User: A lone tryptophan, set in a loop between an aspartate and a valine, marks the site on this DUF1918 domain-containing protein from Microbacteriaceae. The binder is a nanobody, numbered sequentially rather than by an antibody scheme.

Target: MARIHIKRLAELKAGDQLIAVDGQKRHTPLTVQDPLGYIGAGDVQGVRFVPPAGSELDWVFYPGQMDGQDMEVERPE

Starting nanobody: DVQLQASGGGSVQAGGSLRLSCVASQNIYRFNALGWYRQVPGSQRERVALINLDDISYAGSVEGRFTISRDNAKNSIYLQMNNLKPEDSAVYYCRARGFFDYWGQGTQVTVSS

A model of the two together, with the target as the first chain:
């Protein structure tokens, strides 16, 4: 596992764990399911995360929502 | 930290309208889900209206009567409730989800026949 800091969603890879944003940690990290790519039938690109247990919502983030923030990531090797 | 302040509830006769507002302390653009939920004492909180990834959905019981909207410039989420029924009486909670999940404190809606 490698711990890295990124500022752009485009840097995420499948299996990465998003641990914290701007120094605020999540109790359960979000795991990248699909790296940046087209979402659904639209022209919009996002990163899809594995839904946390019990979640009924899509867990997709767009670059405009996250880019520029300090994202702390654990990357499996 | 994000705070959500819900307002606009009140008492109204059946057939009336109310507009709920929810003001966030941060830019709501950063959230990937925004919604309204309601709860009657003794029941589980139910989803009423949701904006998820720019897709809008409604509970079947309110479709055609309620409209969710957002105003990013005002950091606000709205619920326009038309043709209200006594069954719509509940505490209404706004929700904003991003990396973290935030809830408003609720606003009471009471519809009398």
């Amino acid at each position: 596992m490698a711990r890295i800091h990124i500022k752009r969603l485009a840097e995420l890879k499948a299996g990465d764990q998003l641990i914290a944003v701007d120094g605020q940690k999540r109790h359960t990290p979000l795991t990248v399911q699909d790296p940046l790519g087209y979402i659904g039938a639209g022209d919009v690109q996002g990163v899809r995360f594995v839904p946390p247990a019990g979640s009924e919502l899509d867990w997709v983030f767009y670059p405009g929502q996250m880019d520029g923030q300090d994202m702390e990531v654990e990357r499996p090797e | 930290d994000v705070q959500l302040q819900a307002s606009g509830g009140g008492s109204v006769q059946a057939g009336g309208s109310l507009r709920l507002s929810c003001v966030a302390s941060q830019n709501i653009y950063r959230f990937n889900a925004l919604g309204w939920y309601r709860q009657v004492p003794g029941s589980q909180r139910e989803r009423v209206a949701l904006i998820n990834l720019d897709d809008i959905s409604y509970a079947g019981s309110v479709e055609g009567r309620f409209t969710i909207s957002r105003d990013n410039a005002k950091n606000s989420i709205y619920l326009q409730m038309n043709n209200l029924k006594p069954e719509d009486s509940a505490v209404y909670y706004c929700r904003a989800r991003g990396f973290f999940d935030y809830w408003g404190q609720g606003t009471q809606v009471t519809v009398s026949s």

How do they meet?

Reply: All structures and binding changes here are computed, not measured at the bench. The nanobody's CDR1 and CDR2 lie along the target's Leu57 to Gln65, while its CDR3 reaches Leu18, Val21 and Arg26. Each design is compared with the reference, the best so far, initially this starting sequence.

User: What do Y29F and R97M do?

Reply: Predicted binding is about unchanged, so neither is kept. In CDR1, Phe29 trades tyrosine's packing on the target's Gly64 and Gln65 for a backbone hydrogen bond to Gln65. In CDR3, Met97 keeps the target's Leu57 but loses arginine's contacts with Asp58 and Trp59.

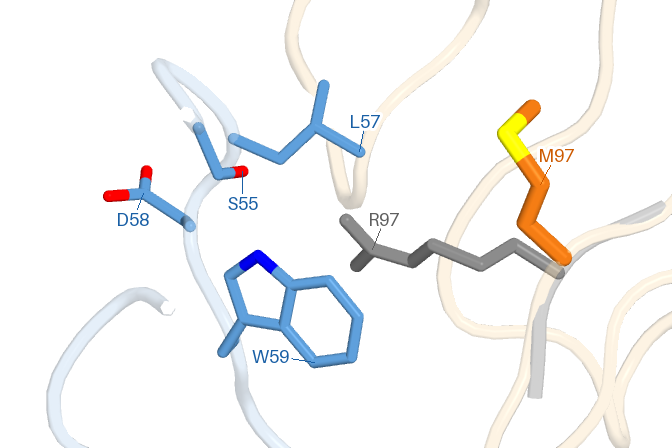
R97M beside target Leu57, Asp58 and Trp59, with the old side chain gray, the new orange and the target blue. The close-ups each come from a single predicted structure, whose polar contacts are dashed; the text counts only contacts that most of the models share.

User: And L53G with F100L?

Reply: The pair is computed to be roughly neutral and is dropped. Gly53 in CDR2 gives up leucine's packing on the target's Asp58, Val60 and Tyr62, suggesting it contributes little. Leu100 in CDR3 loses the target's Lys25 but still covers Gln24 and Arg26.

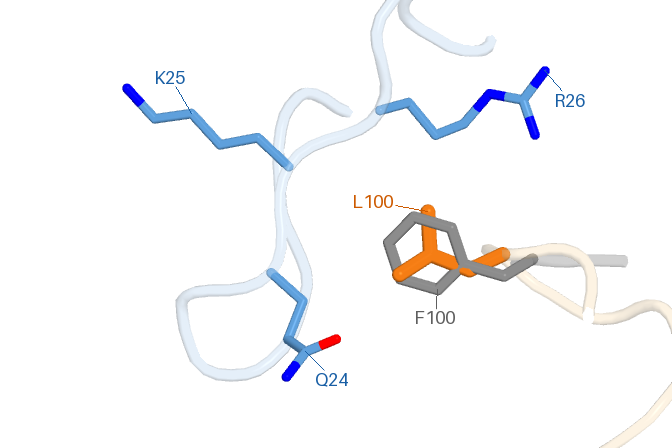
F100L with target Gln24, Lys25 and Arg26.

User: What about Y29L and L53F?

Reply: This design underperforms in silico. Tyr29 and Leu53 both rest against the target in the reference, but their replacements have no reliable placement, so the cause is unclear.

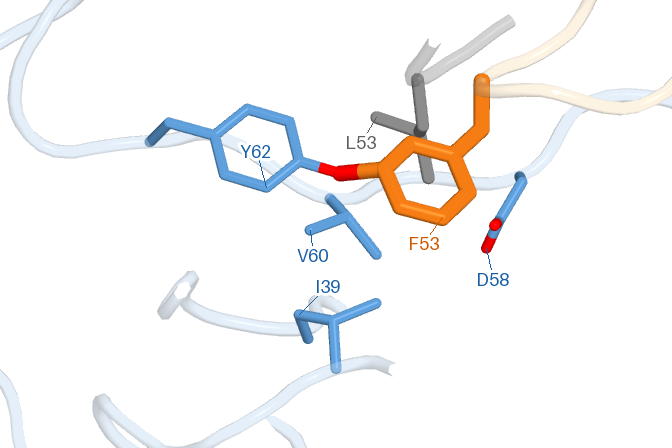
L53F near target Asp58, Val60 and Tyr62.

User: Y29H and N32R?

Reply: They give a far poorer predicted binder, with an uncertain pose. Asn32 in CDR1 normally bonds to the backbone of the target's Val60 and lies against Phe61, where a long, charged arginine may not fit. His29 could also be responsible.

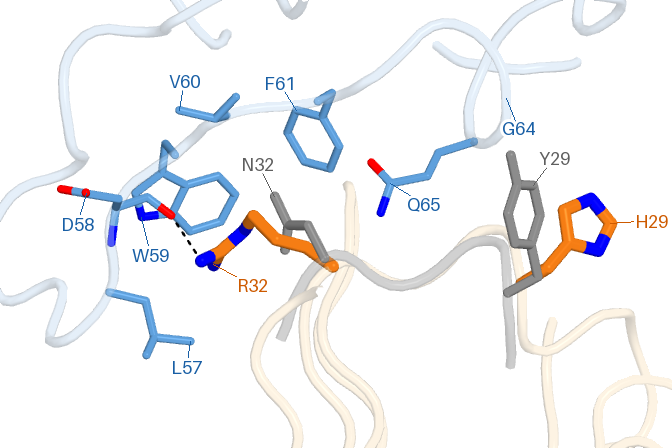
N32R and Y29H with target Val60, Phe61, Gly64 and Gln65.

User: How do A33W and F99M fare?

Reply: They outperform in silico and become the reference. Where alanine only grazes the target's Leu57, Trp33 in CDR1 packs on Leu57 and Asp58 and hydrogen-bonds to the latter. Met99 in CDR3 keeps phenylalanine's contacts with the target's Leu18, Val21 and Leu30 and its backbone bond to Arg26, adding Phe49, Phe61 and Met66. A flexible chain may fit this hydrophobic pocket better than a ring, though either mutation could explain the gain.

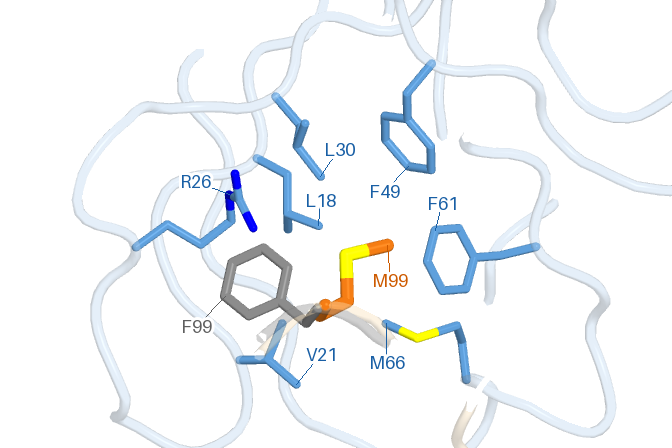
F99M among target Leu18, Val21, Leu30, Phe49, Phe61 and Met66.

User: What happens with Y29E and W33Q?

Reply: The change is computed to be strongly unfavorable. Gln33 keeps the target's Leu57 but loses Asp58, and the binder's Arg97 and Met99 also shed contacts. Glu29, like tyrosine in this reference, only brushes the target's Gln65, so any harm from it is unexplained.

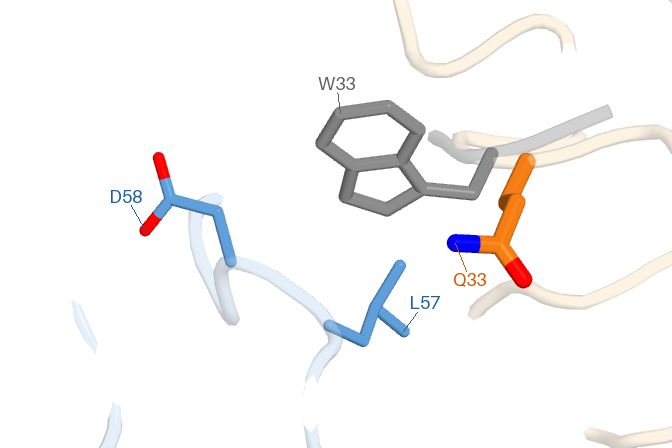
W33Q with target Leu57 and Asp58.

User: And L53N with S57T?

Reply: This is a better predicted binder, and both CDR2 mutations carry forward. Asn53 loses leucine's packing on the target's Tyr62, and binder position 57 makes no lasting contact either way. The binder's Trp33 gains a bond to the backbone of target Asp58, so the benefit may be indirect.

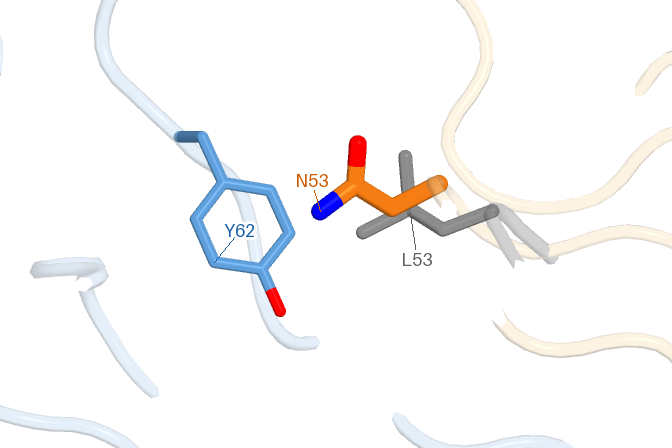
L53N near target Tyr62.

User: R97E and G98M?

Reply: The design underperforms badly in silico, with no dependable pose. Arg97's contacts with the target's Asp58 and Trp59 give way to a negative charge near acidic residues. Methionine may also crowd the spot where Gly98 skims the target's Trp59 and Phe61.

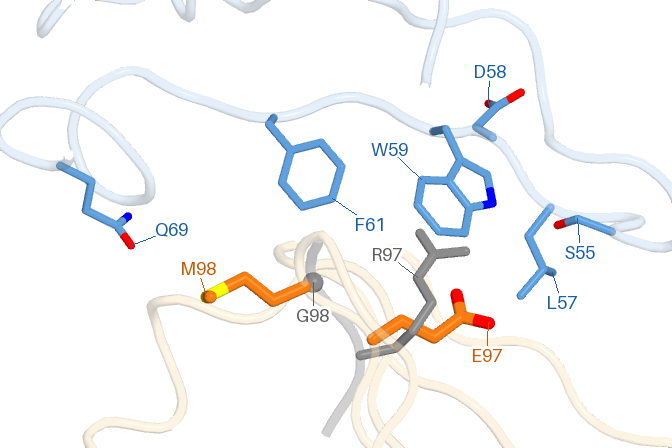
R97E and G98M near target Asp58, Trp59 and Phe61.

User: What about R30K and R97T?

Reply: Predicted binding is much poorer, and the pose is unresolved. The mutations remove both CDR1 Arg30, which bonds to the target's Gln69, and Arg97, which bonds to its Asp58 backbone. Their effects can't be separated.

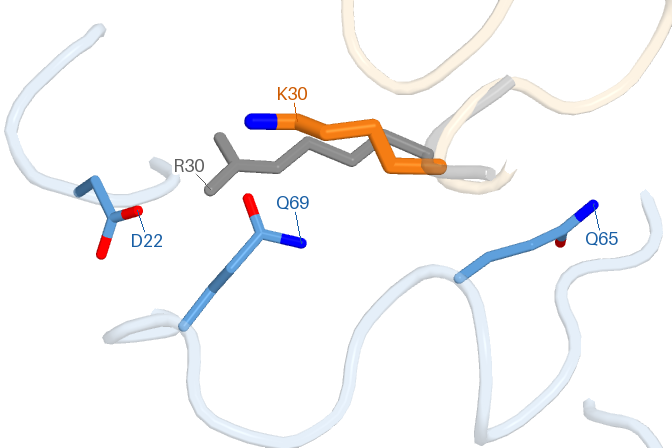
R30K near target Asp22, Gln65 and Gln69.

User: How about L50G and R95W?

Reply: Together they are computed to be very unfavorable. Gly50 in CDR2 loses leucine's light touch on the target's Leu57. Trp95 in CDR3 packs there but forfeits arginine's salt bridge to Glu56. The binder's Arg47 takes up that bridge, so lost charge pairing is at most a partial explanation.

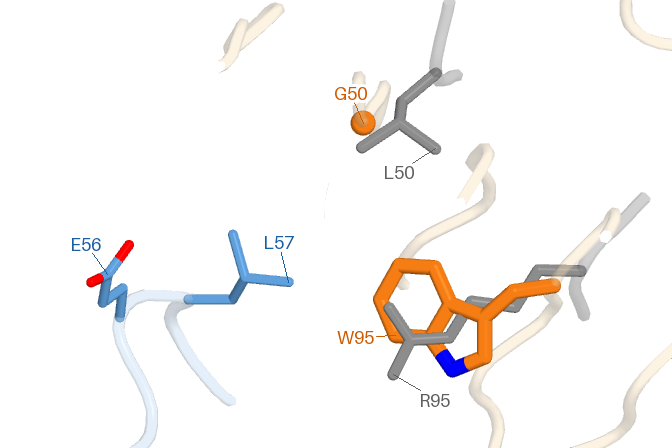
R95W and L50G with target Glu56 and Leu57.

User: R30N and L50K?

Reply: These make a much poorer predicted binder that can't be placed reliably. Asparagine may be too short for Arg30's bond to the target's Gln69, and Lys50 would put a charge beside its hydrophobic Leu57.

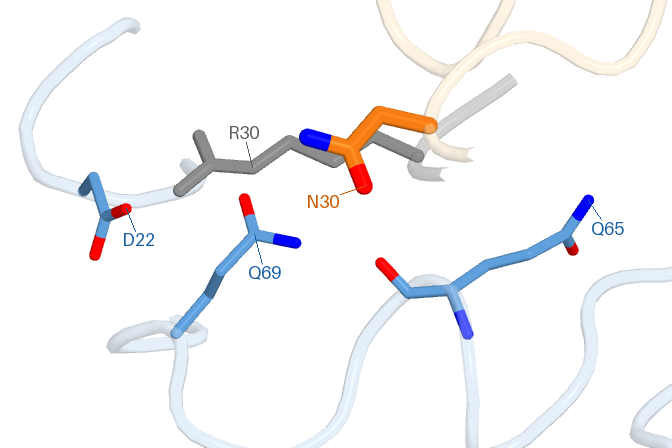
R30N near target Asp22, Gln65 and Gln69.

User: What do W33A and D55K do?

Reply: The design outperforms in silico and is the new reference. Ala33, the starting residue, touches the target's Leu57 without tryptophan's bonds to Asp58, while the binder's Tyr29 settles onto Gly64 and Gln65. Lys55 in CDR2, like the aspartate, has no stable contact, though its charge may suit the target's acidic loop. Neither mutation can be credited alone.

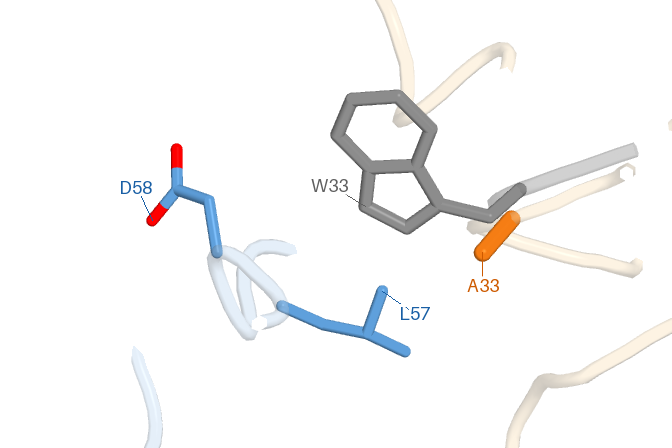
W33A with target Leu57 and Asp58.

User: Y29W with N52D?

Reply: That pairing is computed to be unfavorable. Trp29 still packs on the target's Gly64 and Gln65 but loses the backbone bond. In CDR2, Asp52 gives up asparagine's packing on the target's Leu57 and its bond to the Asp58 backbone, plausibly because its side chain can't donate a hydrogen bond and repels the target's aspartate.

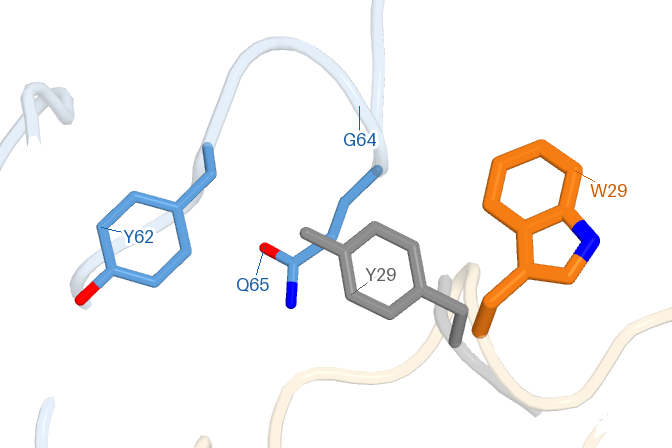
Y29W with target Tyr62, Gly64 and Gln65.

User: And N53S with F100Q?

Reply: It underperforms by a wide margin in silico. In this reference, Asn53 bonds to the target's Val60 backbone and packs on Tyr62, both of which serine hardly reaches. Gln100 swaps packing on the target's Val21, Gln24 and Arg26 for backbone bonds to Gln24 and Lys25. Since leucine is tolerated earlier, nonpolar cover may matter here.

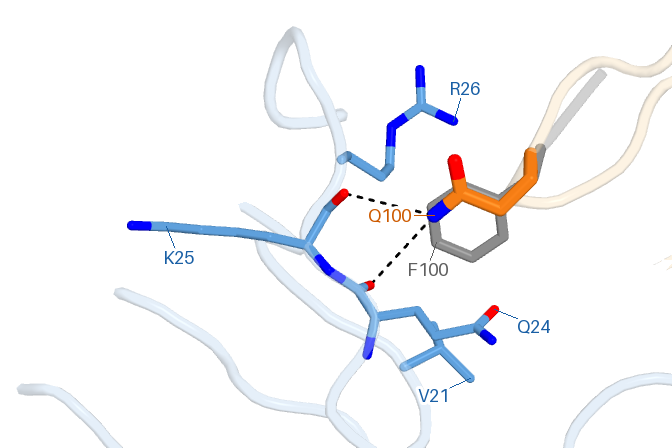
F100Q with target Val21, Gln24, Lys25 and Arg26.

User: F31Y and R97W?

Reply: The result is a poorer predicted binder. Position 31 in CDR1 only grazes the target's Gln65 with either ring. Trp97 keeps the target's Leu57 but loses the salt bridge that arginine now makes with Glu56.

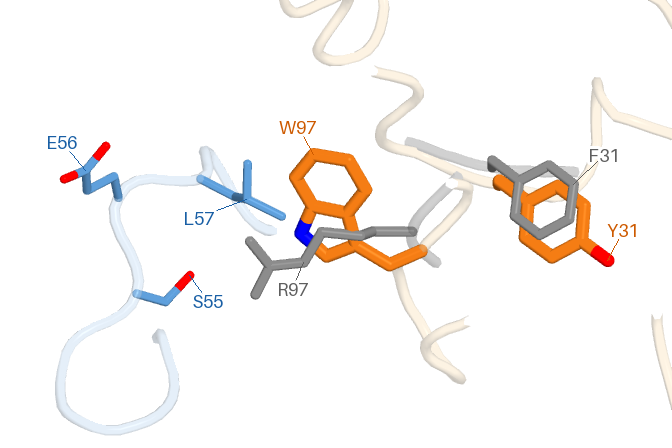
R97W and F31Y with target Ser55, Glu56 and Leu57.

User: What about G98L and F100G?

Reply: They are computed to be highly unfavorable. Leu98 adds packing on the target's Phe61 and Met66, but Gly100 abandons Val21, Gln24 and Arg26, and the binder's Met99 loses its bond to Arg26. Both mutations could distort CDR3.

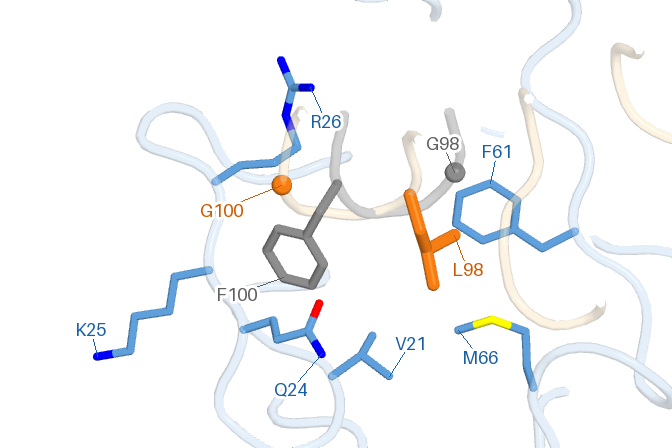
F100G and G98L with target Val21, Gln24, Arg26, Phe61 and Met66.

User: F31Y with R97T?

Reply: This design ties the reference in silico and isn't kept. Tyr31 again only brushes the target's Gln65. Thr97 loses the Glu56 salt bridge but packs on the target's Leu57 and Trp59. It differs from the Trp97 design only here, which suggests tryptophan's bulk, more than the missing charge, is the problem.

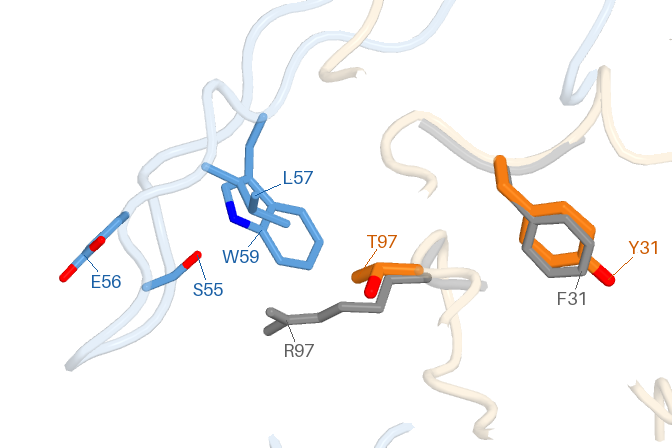
R97T and F31Y with target Glu56, Leu57 and Trp59.

User: And Y29N with N32Q?

Reply: Predicted binding is far poorer. Asn29 loses tyrosine's hold on the target's Gly64 and Gln65. Gln32 preserves asparagine's contacts with the target's Asp58 backbone and Phe61, yet the binder's Leu50 and Asn52 lose theirs, perhaps displaced by the longer side chain.

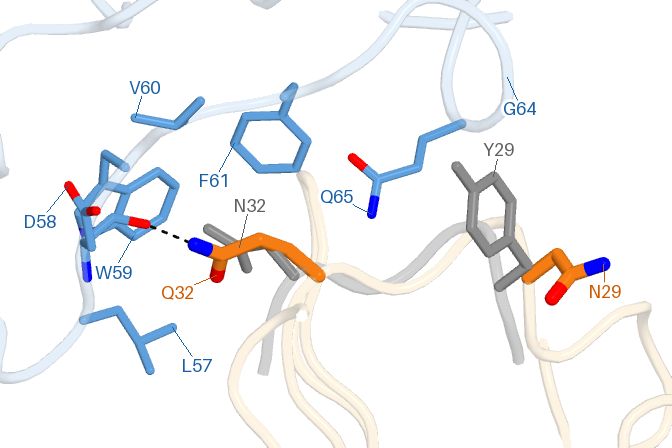
N32Q and Y29N with target Asp58, Phe61, Gly64 and Gln65.

User: Which design is best overall?

Reply: The one carrying L53N, D55K, S57T and F99M. It is a far better predicted binder than the start, with moderate confidence in its modelled interface.

Final nanobody: DVQLQASGGGSVQAGGSLRLSCVASQNIYRFNALGWYRQVPGSQRERVALINNDKITYAGSVEGRFTISRDNAKNSIYLQMNNLKPEDSAVYYCRARGMFDYWGQGTQVTVSS

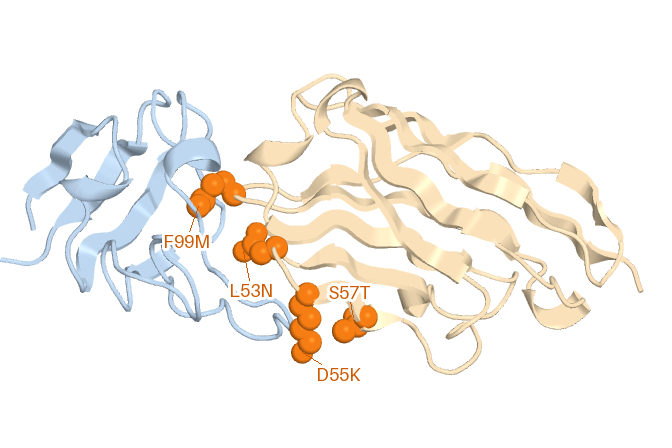
The final complex, with the target pale blue, the binder pale orange and side chains that differ from the start as orange spheres.

User: So what does this target want?

Reply: The mutations come in pairs, so single positions are inferences. The predictions favor methionine at binder position 99, in the pocket around the target's Leu18, Val21, Leu30 and Phe61, flanked by Gly98 and a nonpolar residue such as Phe100. They favor binder asparagines at 32, 52 and 53 bonding to the target's Asp58 and Val60 backbone, Leu50 against its Leu57, and tyrosine or phenylalanine at binder 29 by its Gln65. Binder position 97 tolerates arginine, methionine or, in one setting, threonine.

The predictions disfavor designs with acidic residues near the target's Glu56 and Asp58, longer side chains at binder 32 or 98, tryptophan at 95 or 97, glutamine or glycine at 100, or replacements for Arg30 or Leu50.